Designing a minibinder against ExbD/TolR

A methionine sits midway along a helix of our target, the biopolymer transport protein ExbD/TolR from Pseudomonadota, offering its flexible, greasy side chain to a binder. Other hydrophobic residues surround it, with polar and charged groups farther out.

Target sequence: MVTLVVDFDNSLTWNGQPINGEADLQAHLREIASGPEASRPEFHLQPNRLADYKTVIHVMADAQRLGVTKLVIVGQEQFADGK

Starting minibinder, 94 residues: SEKIEKILIELIKVAIESDDDDDDDEETKEKVKKIFKENFKVSEEFEELLDEFTDVAVDSLKRYKKEAKKNEEKKEEILNFLYNFLKVAALAQN

A model of the two together, with the target as the first chain:
């Protein structure tokens, strides 16, 4: 399991380590997408309640482009569906 | 959620109705963009993101169409991604 936190200042933290720019994010995403599909971890996106939706959207876009589609949004009711 | 499900159904219809051999990304992009414009509040900030929203949706639909014939589990994964994406997009319009 991999957890990406989008903090209130829109900084990104990958499994507790800071992400330094979009190239770094994409490198991490490519790594988890490069193995056999059965071994690919669930990608947990955890936005802070004050995170900018533009940042969250951009992360999801990068994930889709790089084939990381096993995604769950965690932690915030406004992002999760109550259904 | 009901609005998001409606939008998702409209997007899936675009994918099902598109011609595999035609593979005209621009035609598909225009259909998807129209769906977003008809269902979301279009502001200057939303307009800036519209192309990115469209690209994500089109790419997701292509994966859905490719995988739906082969892998039911992957199909559900792609639909769930698209649902969550649409939910975040809906929140961003506010």
């Amino acid at each position: 399991m991999v957890t990406l936190v989008v903090d209130f200042d829109n900084s990104l933290t990958w499994n507790g380590q800071p992400i330094n720019g979009e190239a770094d994010l994409q490198a991490h995403l490519r790594e988890i997408a490069s193995g056999p599909e059965a071994s690919r971890p669930e990608f947990h996106l955890q936005p802070n309640r004050l995170a900018d939706y533009k940042t969250v959207i951009h992360v999801m876009a990068d994930a889709q482009r790089l084939g990381v589609t096993k995604l769950v949004i965690v932690g915030q009711e406004q992002f999760a569906d109550g259904k | 959620s009901e609005k998001i499900e409606k939008i998702l159904i409209e997007l899936i219809k675009v994918a099902i109705e598109s011609d595999d051999d035609d593979d005209d990304d621009e035609e598909t992009k225009e259909k998807v963009k129209k769906i977003f414009k008809e269902n979301f509040k279009v502001s200057e900030e939303f307009e800036e993101l519209l192309d990115e929203f469209t690209d994500v949706a089109v790419d997701s639909l292509k994966r859905y169409k490719k995988e739906a014939k082969k892998n039911e589990e992957k199909k559900e994964e792609i639909l769930n991604f698209l649902y969550n994406f649409l939910k975040v997009a809906a929140l961003a319009q506010n």

Every structure and outcome here comes from computation, and none from measurement. Each variant is compared with the template, the best design so far, and its substitutions carry forward only if it does better.

Problem: On binder helix 3, V56I enlarges a valine lying against target Ala61. On helix 4, K87L replaces a lysine that touches target Phe79 and Asp81 and hydrogen-bonds to the Phe79 backbone. What does the added hydrocarbon do?

Solution: Predicted affinity falls. Ile56 still meets Ala61, but Leu87 only grazes target Gln76, so losing the lysine's contacts is the likelier cause.

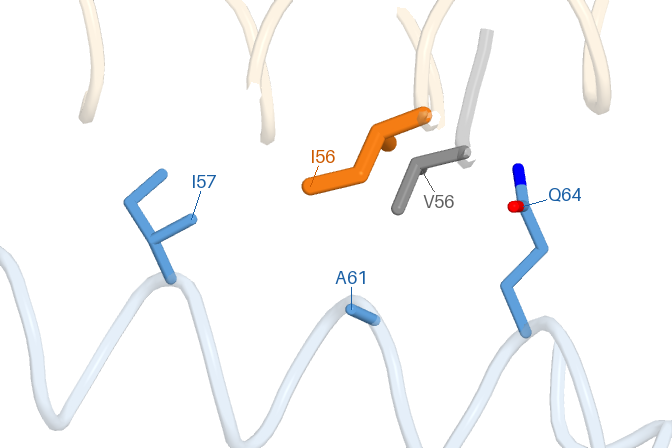
V56I beside target Ile57, Ala61 and Gln64, with the old side chain gray, the new one orange and target residues blue. Dashes in these pictures mark polar contacts in a single prediction; the discussion ignores those that don't recur across predictions.

Problem: N84Q and A92M lengthen helix 4 residues that touch target Ile73 and Tyr53, respectively. Does reach matter?

Solution: Predicted affinity holds steady. Gln84 hydrogen-bonds to the target strand's backbone at Leu71 and Ile73, and Met92 stays against Tyr53. Losses elsewhere, including binder Val88's contact with target Met60, may offset the gains.

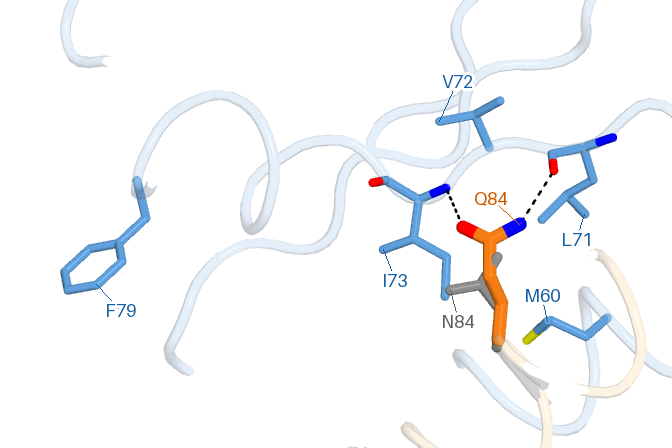
N84Q near target Leu71, Val72 and Ile73.

Problem: E52R and Y83R replace binder residues that hydrogen-bond to target His58 and Asp81, respectively. How do arginines fare?

Solution: The variant roughly matches the template in silico. Arg52 leans on target Ile57, and Arg83 has no lasting partner, suggesting that neither hydrogen bond is essential.

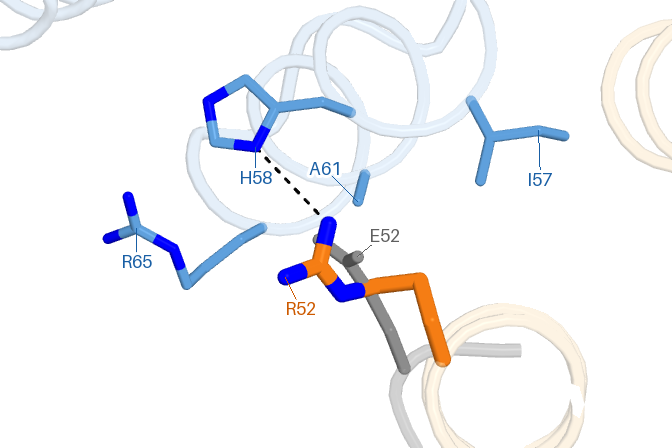
E52R with target Ile57, His58 and Ala61.

Problem: E5V changes helix 1, outside the interface, while F81I shrinks a helix 4 residue nestled among target Met60, Gln64, Thr69 and Leu71. What follows?

Solution: Predicted affinity drops sharply, and the binder cannot be placed reliably. Isoleucine probably fails to fill the ring's space, though E5V may contribute.

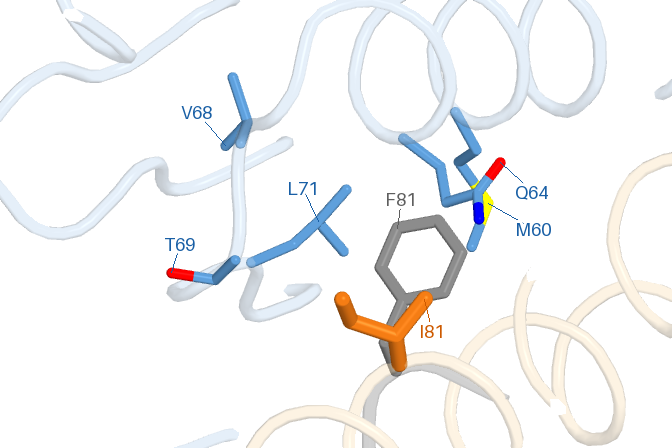
F81I among target Met60, Gln64, Thr69 and Leu71.

Problem: L49M alters a leucine against target Lys54. D59T and N80T replace residues hydrogen-bonded to target Gln64 and Leu71, respectively. What would you expect?

Solution: Modelled binding is essentially unchanged. Met49 also reaches target Ile57, Thr59 rests against Gln64, and Thr80 lets go. Added packing may balance lost hydrogen bonding.

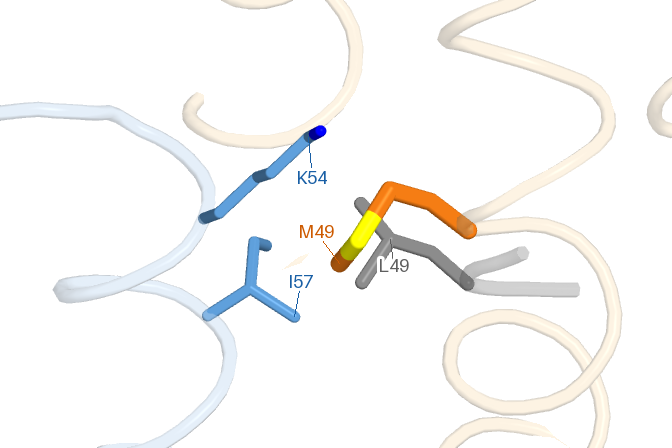
L49M beside target Lys54 and Ile57.

Problem: F46M changes a noncontacting residue, K74L removes a lysine salt-bridged to target Glu37, and V88Y enlarges a valine among target Val56, Ile57, Met60 and Phe79. How does the site respond?

Solution: The combination is predicted to weaken binding greatly. Tyr88 touches more of the target, but Leu74 forms no salt bridge, and binder Arg63 and Glu77 lose hydrogen bonds to the target backbone. Those losses, or burying tyrosine's hydroxyl, could be responsible.

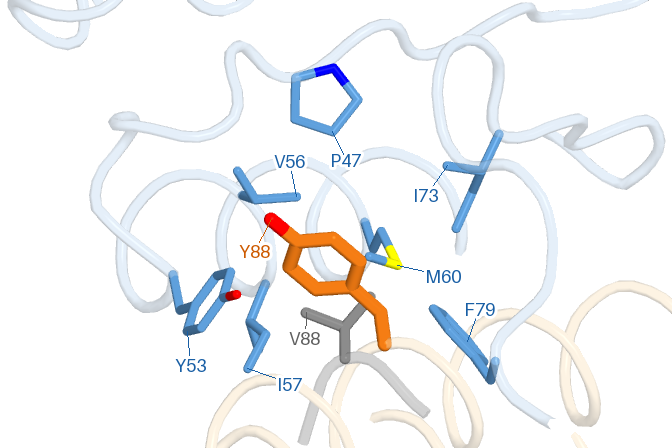
V88Y among target Tyr53, Val56, Ile57, Met60 and Ile73.

Problem: Near the end of helix 4, A90K changes an alanine with no target partner, and A92M extends the one touching target Tyr53. What does this pairing do?

Solution: Predicted affinity rises, and this variant becomes the template. Met92 lies against Tyr53, Lys90 stays free, and binder Phe81 gains target Ala63. The contacts offer little explanation, and since A92M with N84Q is neutral, methionine alone cannot take the credit.

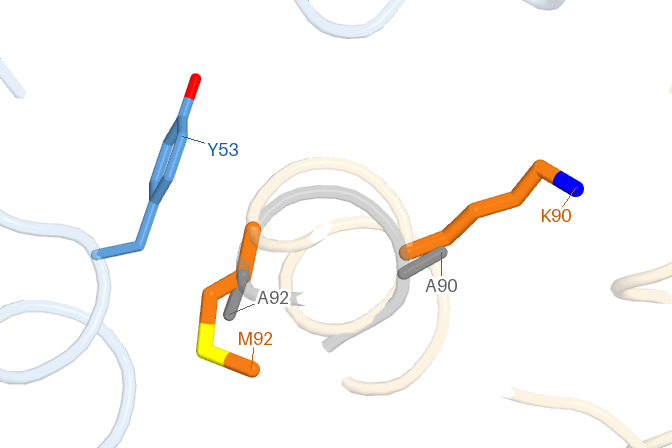
A92M and A90K, shown with target Tyr53.

Problem: S60G removes a serine hydrogen-bonded to target Gln64. E77Q neutralizes a glutamate bonded to target Thr69 and the Lys70 backbone. Y83W enlarges a residue now without steady contact. Which way does this go?

Solution: The variant badly underperforms in silico. Gln77 keeps Thr69 but loses Lys70, Gly60 only skims Gln64, and Trp83 stays unpaired. A carboxylate may suit that target loop better than an amide, and glycine may loosen helix 3.

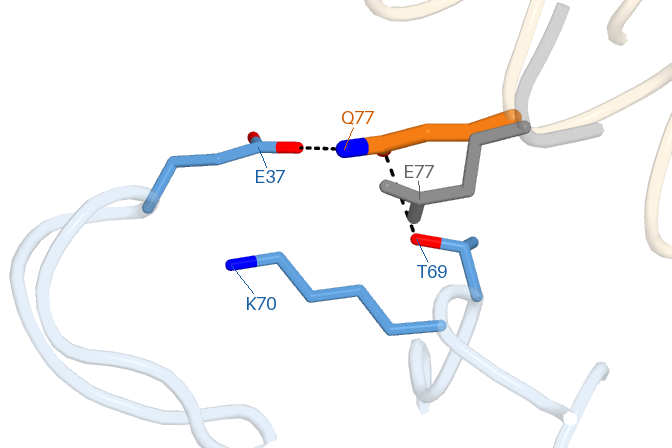
E77Q near target Glu37, Thr69 and Lys70.

Problem: L49E puts an acid at the contact with target Lys54, R63N shortens an arginine bonded to the target Gln64 backbone, and N71R changes a noncontacting loop residue. What results?

Solution: Predicted affinity decreases steeply, with no dependable binding arrangement. Lost hydrophobic surface at binder position 49 or lost reach at 63 is plausible, but there are no contacts to check.

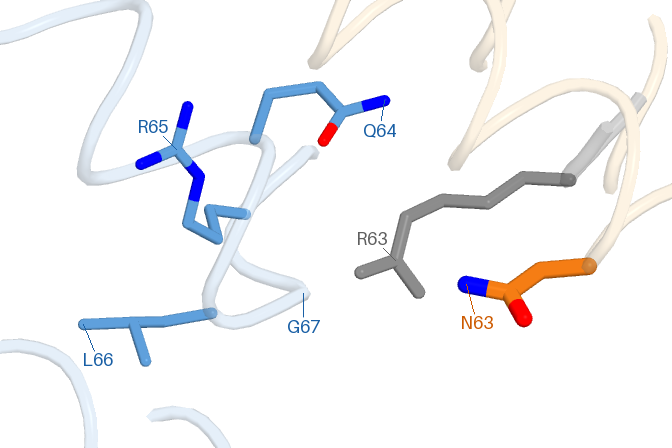
R63N, laid onto the template's pose, near target Gln64 and Arg65.

Problem: E52N shortens the glutamate at target His58 and Ala61. F85W enlarges a ring against target Ile57 and Met60, and A89W an alanine just brushing Ile57. How is the extra bulk received?

Solution: Predicted affinity falls a long way, and no trustworthy complex emerges. Two tryptophans one helical turn apart may overcrowd the surface around Ile57.

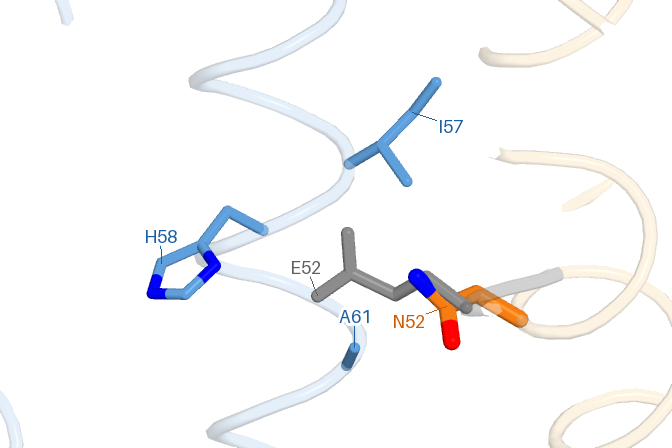
E52N with target Ile57, His58 and Ala61.

Problem: L49Q puts an amide at the contact with target Lys54, and F85Q another at target Ile57 and Met60. L91V trims a leucine touching target Tyr53, Gln78 and Phe79. What happens?

Solution: These substitutions are predicted to weaken binding, and the binder sits differently. Gln49 meets target Asp52 and Tyr53, Gln85 loses Met60, and Val91 moves to target Pro47. The original hydrophobic side chains probably help set the orientation.

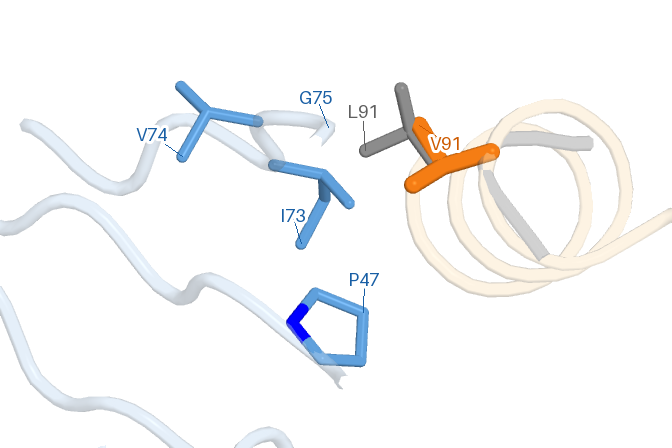
L91V, with the old binder laid onto the new pose, near target Pro47 and Ile73.

Problem: R63K keeps the charge at the target Gln64 backbone, while E77S shortens the glutamate holding target Thr69 and Lys70. How do they compare?

Solution: There is a large decrease in predicted affinity. Lys63 preserves its hydrogen bond, but Ser77 scarcely reaches Thr69. As with E77Q, suspicion falls on losing Glu77, although neither variant isolates it.

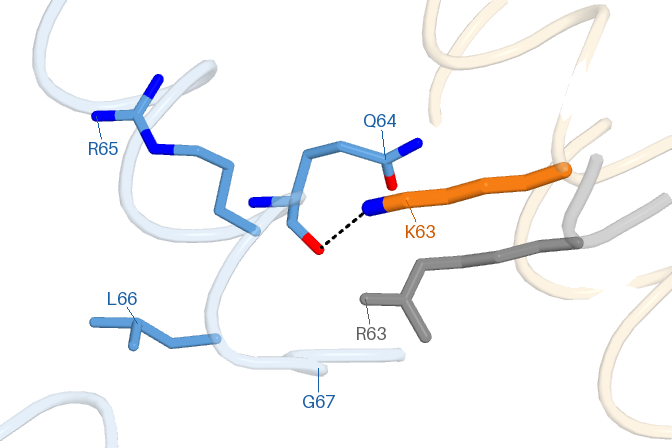
R63K beside target Gln64 and Arg65.

Problem: In helix 3, E52P replaces the partner of target His58 and Ala61, and D55K reverses a noncontacting charge. What is the effect?

Solution: The variant underperforms in silico. Pro52 merely brushes target Ile57, Lys55 stays unpaired, and binder Phe81 and Val88 lose some packing. Since arginine appears tolerated at 52, proline's distortion of the helix is a reasonable suspect.

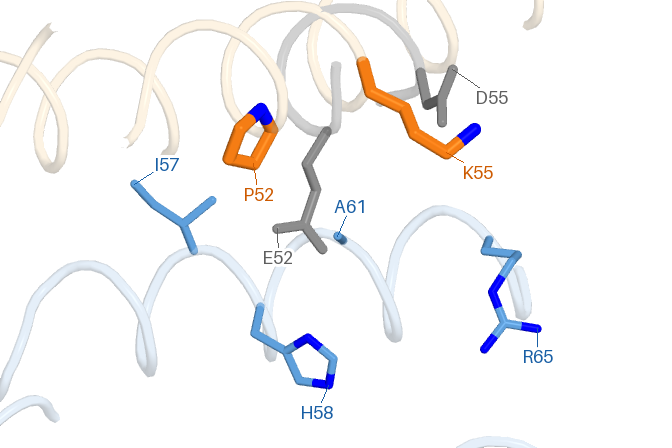
E52P and D55K near target Ile57, His58 and Ala61.

Problem: F85M removes a ring from target Ile57 and Met60, V88F adds one in the neighbouring hydrophobic patch, and M92V shortens the partner of target Tyr53. What comes of redistributing bulk?

Solution: Predicted affinity stays about level. Met85 retains Met60, Val92 retains Tyr53, and Phe88 meets target Tyr53, Val56 and Ile73. This patch seems to accept varied nonpolar shapes, so ring size alone may not explain the V88Y variant.

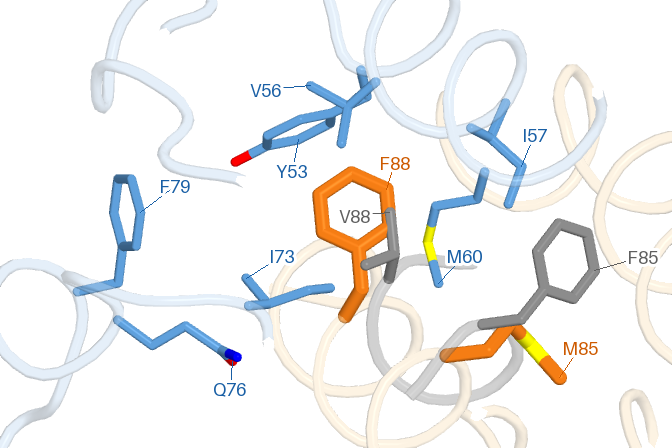
V88F and F85M among target Tyr53, Val56, Met60 and Ile73.

Problem: F53D replaces a helix 3 ring touching target Ile57, and I78R a helix 4 residue without steady target contact. What do the charges do?

Solution: They are predicted to weaken binding severely. The binder shifts, with Asp53 hydrogen-bonding to target Tyr53 and Arg78 grazing target Thr69. Charges at these formerly hydrophobic positions may disturb the binder's own packing.

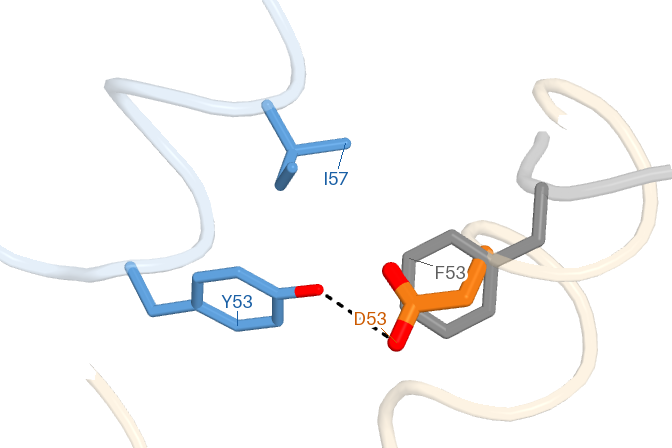
Binder F53D with target Tyr53 and Ile57.

Problem: E48K reverses a charge salt-bridged to target Lys54, N71S alters the noncontacting loop position, and M92N puts an amide against target Tyr53. Where does that leave us?

Solution: Predicted affinity decreases. Lys48 loses the bridge, while Asn92 still touches Tyr53. Either the charge reversal or a poorer match to the aromatic ring could account for it.

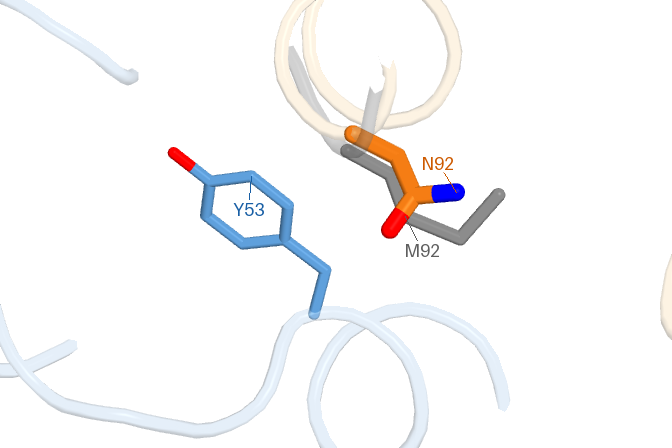
M92N beside target Tyr53.

Problem: F53T shrinks the residue against target Ile57, D59G removes a side chain resting on target Gln64, and A89M extends an alanine at the edge of Ile57. What is your prediction?

Solution: The variant outperforms the template in silico and replaces it. Thr53 keeps Ile57, Gly59 bonds to Gln64 through its backbone, and Met89 remains marginal. Binder Lys87 gains a salt bridge with target Asp81, while binder Val88 and Met92 reach target Tyr53 and Ile57, respectively. Helix 4 may seat better, though no single substitution can be credited.

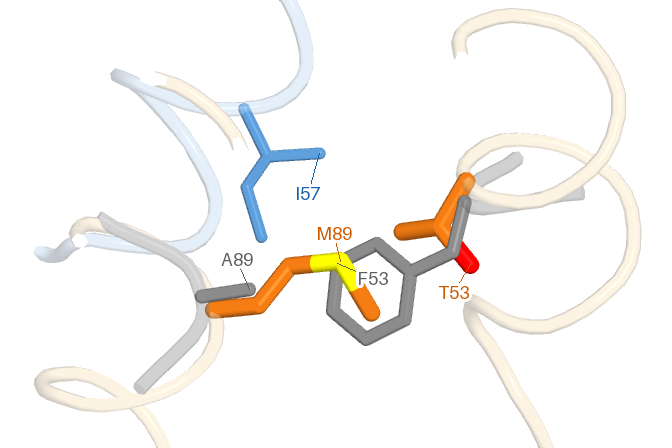
F53T and A89M with target Ile57.

This last template is the best overall. It carries F53T, D59G, A89M, A90K and A92M, and far outperforms the starting design in silico.

Final sequence: SEKIEKILIELIKVAIESDDDDDDDEETKEKVKKIFKENFKVSEEFEELLDETTDVAVGSLKRYKKEAKKNEEKKEEILNFLYNFLKVMKLMQN

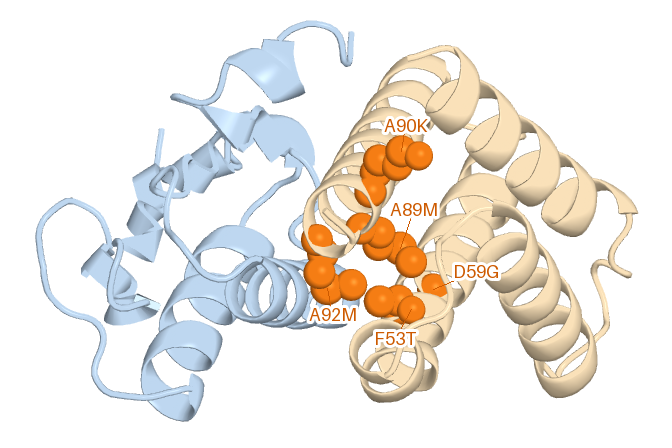
The final complex, with the target pale blue, the binder pale orange and side chains that differ from the start as orange spheres.

What does this target want? The predictions favor a hydrophobic face on binder helix 4: phenylalanine at 81 beside target Met60, and nonpolar residues at 85, 88, 91 and 92 covering target Tyr53, Ile57 and Phe79. On helix 3, they favor leucine or methionine at 49 and an uncharged residue at 53, where threonine suffices.

Around that face, they favor binder Glu77 at target Thr69 and Lys70, a long basic side chain at 63 reaching the target Gln64 backbone, and binder Lys74 and Lys87 paired with target Glu37 and Asp81. They disfavor charges replacing hydrophobic residues, proline within helix 3, and paired tryptophans at 85 and 89. Because every variant combines substitutions, each of these preferences remains an inference.